# Mutational analysis of a nanobody designed against a phage tail protein

Target, a phage tail protein from Alteromonadaceae: MKPLPKLYTNSHYPLTLIYKDKDGVPIDITGYTAKLVIRRSLYTTPEIEKTATIGGLDGEITFTVEPADTVDILEADVDAAKYLMGAVMTDTAGKTLTILQSQIEVRRNIVQS

Starting nanobody (numbered sequentially, not by an antibody scheme): EVQLVESGGGLVQTGDSLRLSCAASGSDEEFDAMAWFRQAPGKQRELVARVIKSGREDYADFAKVRFTISRDTAKQTVYLQMSSLRPEDTAVYYCAVDLRVIRYWGQGTQVTVSS

Computed backbone of the complex, before any changes:
């Protein structure tokens, strides 16, 4: 599995996911909702939770982690750490589907001012 | 990591033709789809055309007659041939590629059509 790009603190990090059928054709997800969670472990409170913008007919699910979301994410003395990152989507009938189960490296941005 | 480089945008007159190119790199897998989107000022980004790995092409209604998407699989490059351009086609045109569940975006190339 190829690693996702690093998430630098105090930066925008856009992530676009596409919900597709088995042939790679995007599926109409109008009316769905989706949630992204970034957490240190499965047993801690999530550090970041974001709600998606839903693209409807194009199957597009967009999350944007903003600078304010990451200002205090890393502990003091820590320049980088790996976090769990997952996303779920809920259809119009309330059925929840996992659409991303991954890891992401969070790195302290050298440019702070 | 996937990198996209768009080229071919510019300022043209109504009725002109223009060909956009987008070279993708950073994947040894075939992309599930390659596409062009556009975003005019104050409007939401919209699909222009898409080609999926099977060869199927999908066009927005405004593009079906005047625009043609094509790809060079060996070069991992997608093209958009635009004909009979109109002022309402003025927008930033974005290349996008899908690799598995993730869509990657280019930085965009400006197309401006003067009357």
């Amino acid at each position: 599995m190829k690693p996702l790009p690093k998430l630098y603190t105090n930066s925008h990090y856009p992530l676009t996911l596409i919900y597709k059928d088995k042939d790679g054709v995007p599926i109409d997800i109008t009316g769905y909702t989706a949630k992204l969670v970034i957490r240190r472990s499965l047993y801690t409170t999530p550090e970041i939770e974001k709600t998606a913008t839903i693209g409807g007919l194009d199957g597009e699910i967009t999350f944007t982690v903003e600078p304010a979301d990451t200002v205090d994410i890393l502990e003091a003395d820590v320049d980088a750490a790996k976090y769990l990152m997952g996303a779920v989507m809920t259809d119009t009938a309330g059925k929840t589907l996992t659409i991303l189960q991954s890891q992401i490296e969070v790195r302290r941005n050298i440019v702070q001012s | 990591e996937v990198q996209l480089v768009e080229s071919g945008g510019g300022l043209v007159q109504t009725g002109d033709s223009l060909r956009l190119s987008c070279a993708a790199s950073g994947s040894d897998e075939e992309f599930d789809a390659m596409a062009w989107f556009r975003q005019a000022p104050g409007k939401q980004r919209e699909l222009v055309a898409r080609v999926i790995k099977s060869g199927r092409e999908d066009y927005a209604d405004f593009a079906k007659v005047r625009f043609t998407i094509s790809r060079d699989t060996a070069k991992q490059t997608v093209y958009l041939q635009m004909s009979s351009l109109r002022p309402e086609d003025t927008a930033v045109y974005y290349c996008a590629v899908d690799l598995r569940v993730i869509r990657y975006w280019g930085q965009g190339t400006q197309v401006t059509v003067s009357s």

All structures and binding outcomes below are computational predictions, not measurements.

## Trial 1: I52E/I102N

In the starting binder, I52 in CDR2 grazed target V25, and I102 in CDR3 packed against target L4. I52E/I102N was predicted to diminish binding and was discarded. The variant could not be placed reliably on the target. Polar side chains may have suited these hydrophobic contacts poorly, although the two effects were not separated.

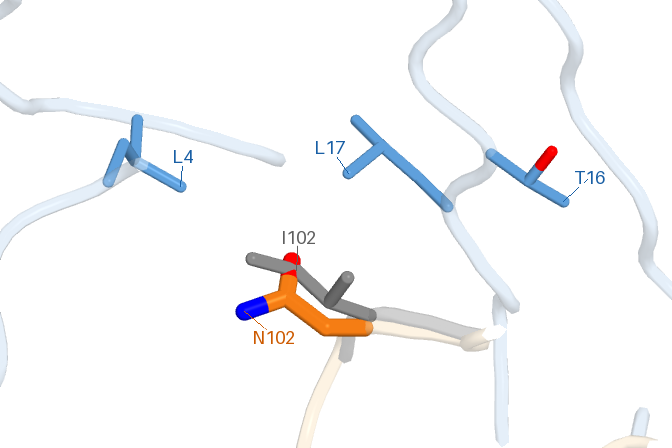
I102N overlaid on the earlier pose near target L4, T16 and L17, with the old side chain gray, the new one orange and target residues blue. Dashes in these pictures mark polar contacts in a single prediction; the text goes by what most predictions agree on, which may be fewer bonds.

## Trial 2: R100G

R100G removed the side chain of a CDR3 arginine whose backbone hydrogen-bonded to target K20. Predicted affinity increased, and the variant became the running best. G100 kept the same bond. The gain may reflect less positive charge near the lysine, or glycine's greater backbone freedom.

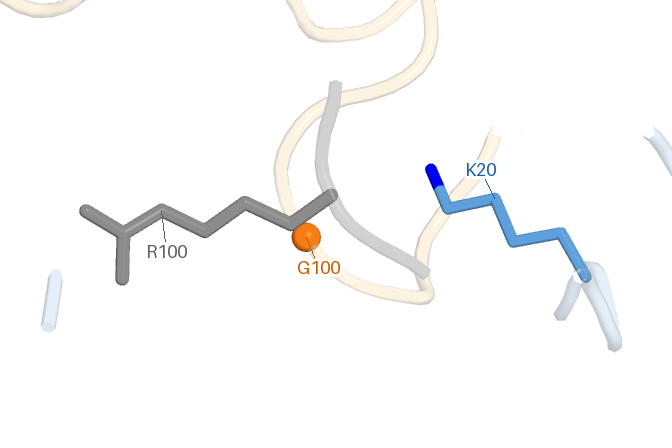
R100G beside target K20.

## Trial 3: I52V/V101I

Binder I52 lay at the edge of target D23, G24 and V25, while V101 in CDR3 shared a backbone hydrogen bond with target I18. I52V/V101I scored below the running best and was dropped. I101 preserved the bond, but V52 had no consistent contact. Either the shorter side chain at 52 or the added bulk at 101 could have been responsible.

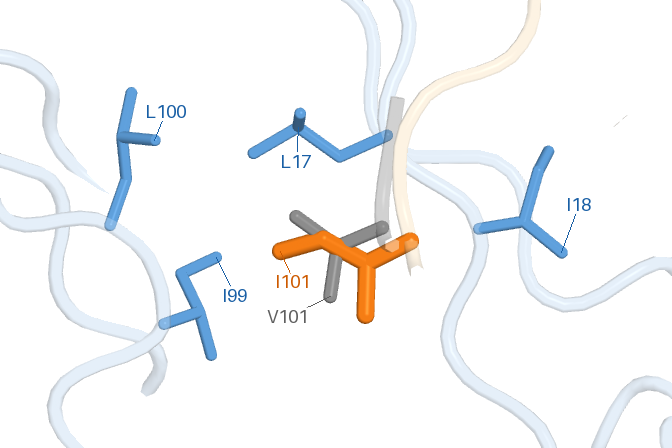
V101I among target L17, I18, I99 and L100.

## Trial 4: I102V

Binder I102 rested against target L4, L15 and L17. Shortening it with I102V left predicted affinity essentially unchanged, and isoleucine was retained. V102 packed against only target L17, suggesting that a smaller aliphatic residue sufficed in this hydrophobic patch.

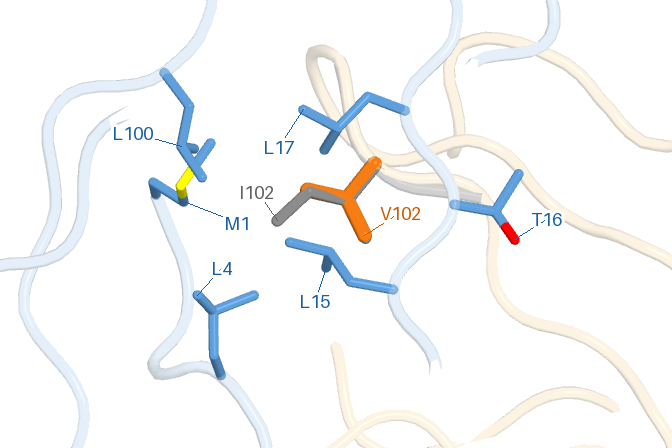
I102V with surrounding target residues, including L4, L15 and L17.

## Trial 5: R50L/R56G

R50L/R56G replaced two CDR2 arginines that lay against target P26 and V25, respectively. The modelled interface deteriorated sharply, and neither mutation was kept. No dependable binding mode emerged. The long arginine side chains may have supported CDR2 against this target loop, though their individual contributions were unresolved.

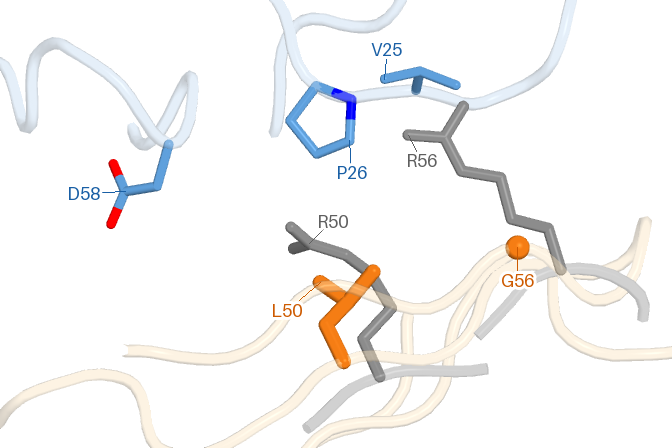
R50L/R56G with target V25, P26 and D58.

## Trial 6: D28F/V101Y

D28F/V101Y introduced aromatic rings at CDR1 D28, which brushed target K2, and at binder V101, the backbone partner of target I18. Predicted affinity decreased steeply, so the running best stood. The variant's placement was uncertain. Tyrosine may have crowded the target strand, or losing the aspartate may have weakened attraction to the lysine.

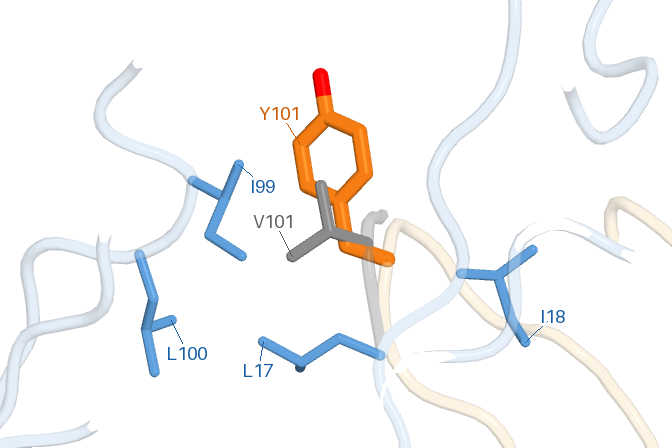
V101Y near target L17, I18, I99 and L100.

## Trial 7: D98E

D98 in CDR3 only just reached target I18 and K20, and D98E lengthened it by a methylene group. The mutation was predicted to boost binding greatly and was carried forward.

E98 formed a salt bridge with target K20, while binder D32 lost its own bridge to that lysine. Binder V101 gained packing against target L17. Binder R50 hydrogen-bonded to the backbone of target G24, although it also approached the like-charged K20. Because the mutation conserved charge, the benefit probably came from the longer reach of the carboxylate.

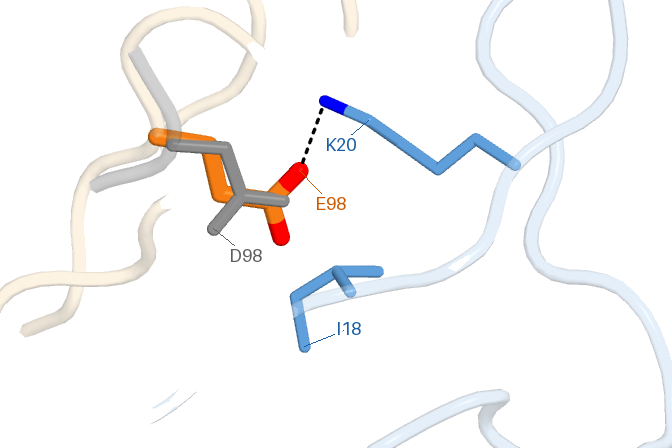
D98E beside target I18 and K20.

## Trial 8: S27W/Y104I

S27 in CDR1 made marginal contact with target K2, and Y104 in CDR3 leaned on target P5. With S27W/Y104I the modelled interface improved, and both mutations were adopted. W27 packed against target K2 and P3, whereas I104 made no persistent contact. The broad indole ring plausibly suited the target's N-terminal segment, but this trial did not isolate its effect.

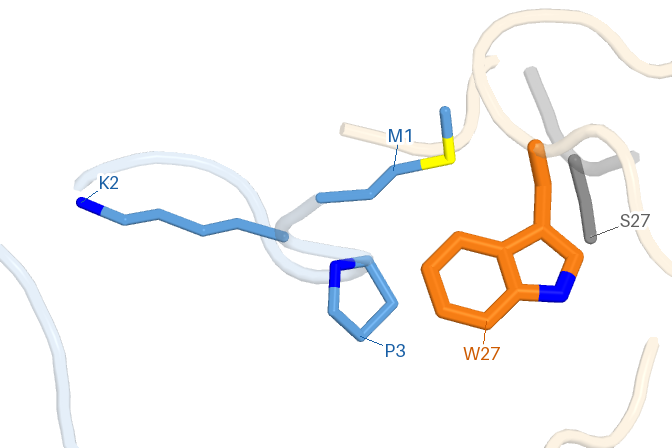
S27W alongside target M1, K2 and P3.

## Trial 9: W27S/E98D

W27S/E98D restored two starting residues where binder W27 had covered target K2 and P3 and binder E98 had bridged to target K20. The variant scored far below the running best and was rejected. It had no well-defined bound position, consistent with weakening two separate points of attachment at once.

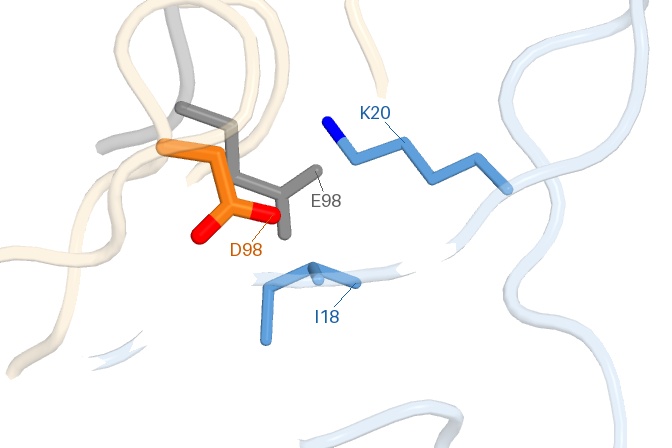
E98D with target I18 and K20.

## Trial 10: L99T/V101P

In CDR3, L99 packed against target P3, while V101 contacted target L17 and bonded to the backbone of target I18. L99T/V101P was expected to enhance affinity and became the running best.

T99 still met target P3. P101 lost the L17 packing but kept the backbone bond, which proline can accept through its carbonyl. Proline may have stiffened the loop in a suitable shape, but the contacts did not explain the gain or assign it to either mutation.

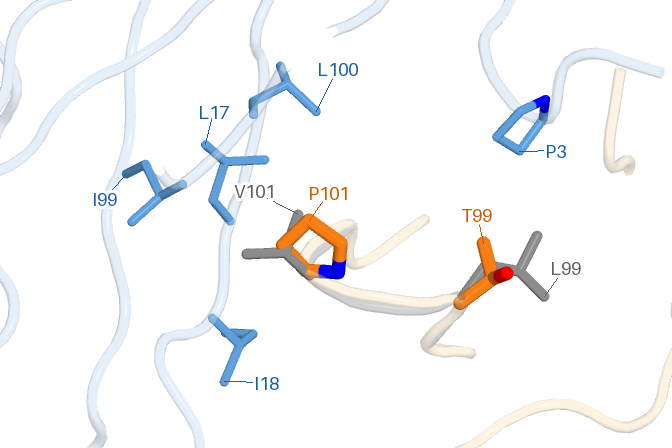
L99T/V101P with target P3, L17, I18, I99 and L100.

## Trial 11: R103D

R103 in CDR3 shared a backbone hydrogen bond with target T16, lay across target T16 and I18, and formed a salt bridge with target E60. The charge reversal R103D was predicted to diminish binding severely and was discarded. No reliable complex was obtained. Aspartate was probably too short for the packing and may have been repelled by E60.

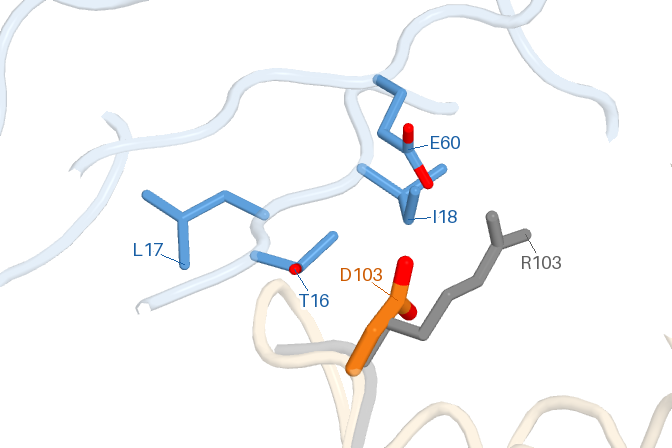
R103D overlaid on the earlier pose near target T16, L17, I18 and E60.

## Trial 12: G26W

G26W placed a large ring at a CDR1 glycine that skimmed target M1. Predicted affinity decreased, and glycine was retained. W26 only grazed target K2. Binder D28 gained a salt bridge to that lysine, but binder E1 and V2 lost their backbone bonds to target K2 and P3, along with V2's packing. The substitution apparently disturbed the pairing of the two N-termini.

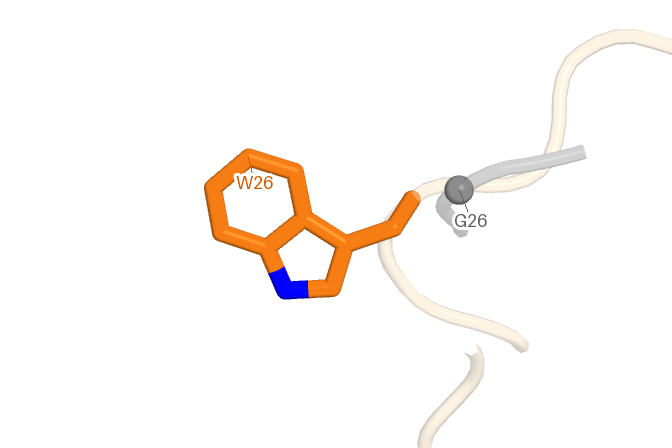
G26W, with no target residue close enough to be drawn.

## Trial 13: R56L/I104F

Binder R56 lightly touched target V25, and binder I104 by now packed against target P3. R56L/I104F was expected to reduce affinity substantially and was not kept. L56 had no stable contact, and F104 merely brushed target L4 and P5. Binder E1 lost its backbone bond to target K2, while binder W27 and T99 lost packing against target M1 and P3, respectively. The location of these losses hinted at a poor fit for phenylalanine, without excluding an effect of R56L.

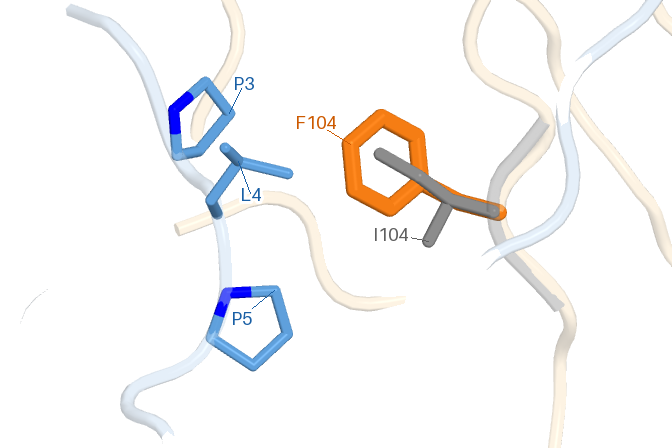
I104F near target P3, L4 and P5.

## Trial 14: E98F/I104P

E98F/I104P replaced the binder's salt-bridge partner for target K20 and an isoleucine resting on target P3. The modelled interface deteriorated markedly, leaving the running best in place. The variant could not be positioned with confidence. Phenylalanine cannot form the salt bridge, and proline may have distorted the backbone beside binder R103, so either could have contributed.

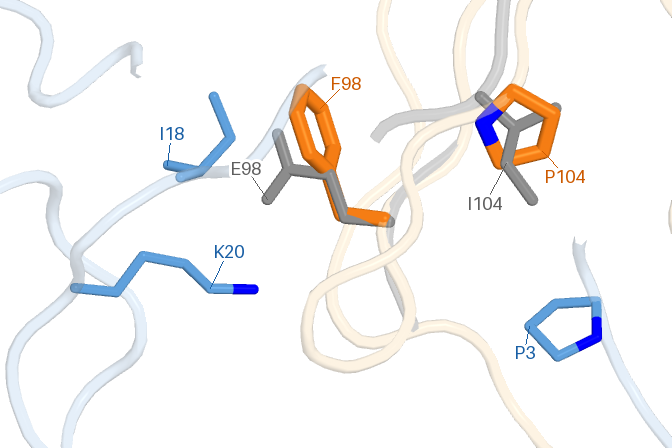
E98F/I104P overlaid on the earlier pose with target P3, I18 and K20.

## Trial 15: G26F/T99S

Binder G26 sat at the fringe of target M1, and binder T99 packed against target P3. G26F/T99S scored below the running best and was dropped. F26 found no lasting contact, and S99 only grazed target M1. The backbone pairing of the N-termini was lost, as was binder V2's packing against target P3. New salt bridges from binder E1 and D28 to target K6 and K2 apparently did not compensate. The resemblance to G26W suggested a cost of bulk at 26, although T99S may have added to it.

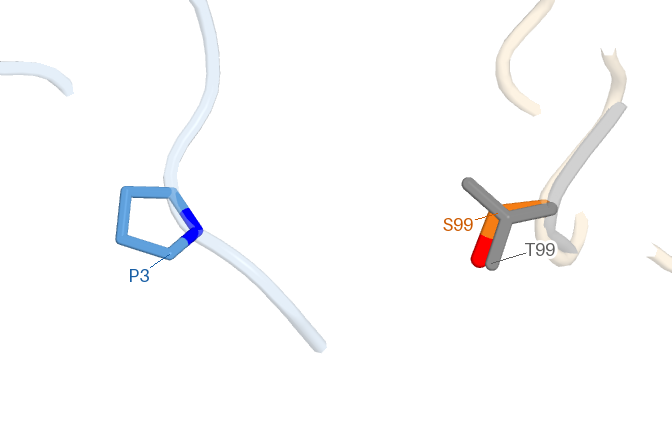
T99S beside target P3.

## Trial 16: R103Q

R103Q put a neutral amide in place of the binder arginine that spanned target T16 and I18 and paired with target E60. Predicted affinity decreased greatly, and arginine was retained. No convincing bound arrangement was found. Together with R103D, this suggested that avoiding repulsion was not enough, and that arginine's positive charge, length or both mattered.

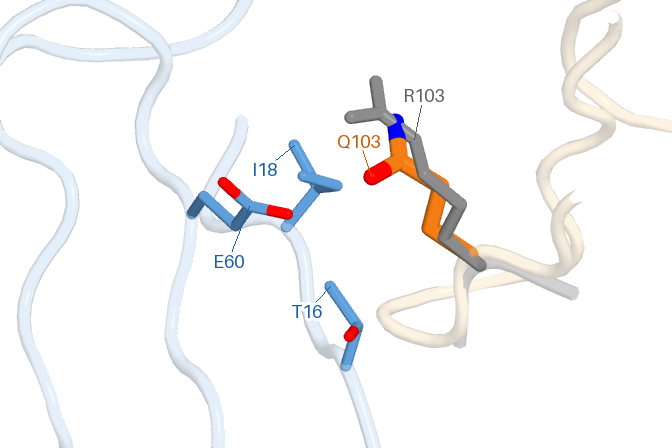
R103Q with target T16, I18 and E60.

## Trial 17: W27S

Binder W27 lay across target M1, K2 and P3. On its own, W27S was predicted to diminish binding and was rejected. S27 contacted only target K2. Binder T99 and I102 gained packing against target K2 and M1, respectively, but binder E1 and V2 lost their backbone bonds, and V2 its packing. Tryptophan therefore seemed both to supply contact surface and to steady the paired N-termini.

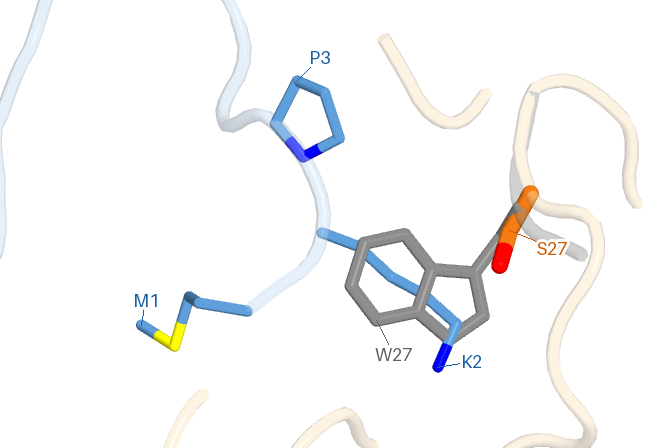
W27S alongside target M1, K2 and P3.

## Trial 18: T99K

T99K introduced a long, charged side chain where binder T99 met target P3. The modelled interface deteriorated, and threonine was kept. K99 made no consistent contact, and binder I104 also lost its packing against P3. Lysine probably suited this nonpolar spot less well than threonine or leucine, both of which had packed there.

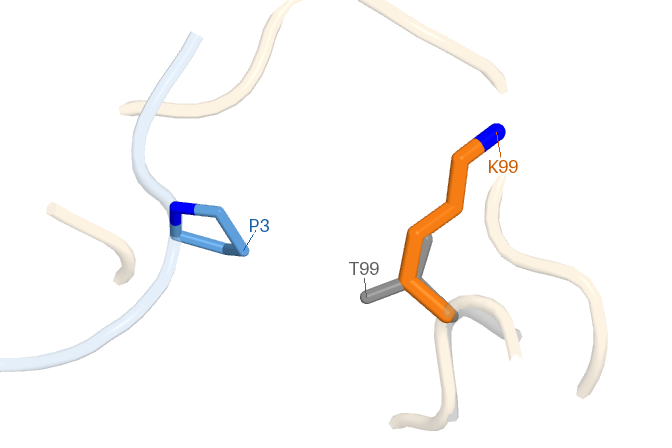
T99K beside target P3.

## Final design and target preferences

The overall best design, from trial 10, carried S27W/D98E/L99T/R100G/V101P/Y104I. It scored far above the starting nanobody, and its interface was predicted with confidence.

Final sequence: EVQLVESGGGLVQTGDSLRLSCAASGWDEEFDAMAWFRQAPGKQRELVARVIKSGREDYADFAKVRFTISRDTAKQTVYLQMSSLRPEDTAVYYCAVETGPIRIWGQGTQVTVSS

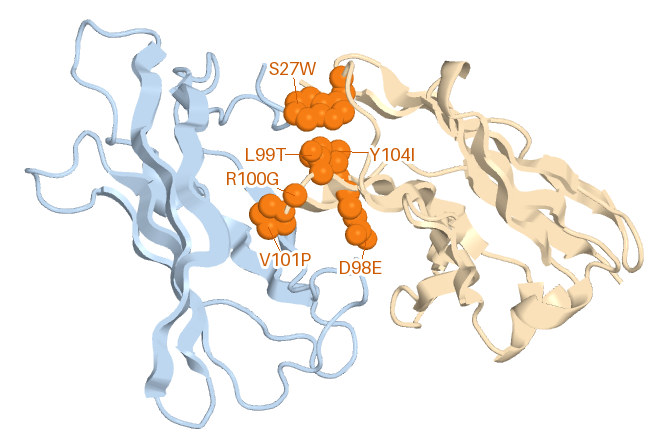
The whole final complex, with the target pale blue, the binder pale orange and side chains that differ from the start as orange spheres.

The predictions favored a CDR3 whose backbone bonded to the target strand at T16 and I18, with complementary charges at either end: glutamate at binder position 98 for target K20, and arginine at 103 for target E60. Between these, they favored glycine over arginine at 100 and accepted isoleucine or valine at 102 against the target's leucines. Binder T99 and P101 were favored as a pair.

Around this core, the preferred binder covered the target's N-terminus with tryptophan at 27, backbone bonds from E1 and V2, and packing of V2, T99 and I104 against target P3. Binder R50 engaged target G24 and P26, and binder W105 hydrogen-bonded to target T16, although neither was tested alone.

The predictions disfavored aspartate or glutamine at binder position 103, shortening E98, lysine at 99, serine at 27 and a bulky ring at 26. Aromatic residues at 98 or 101, asparagine at 102, phenylalanine or proline at 104, and loss of the CDR2 arginines also appeared unfavorable, but only on the evidence of double mutations.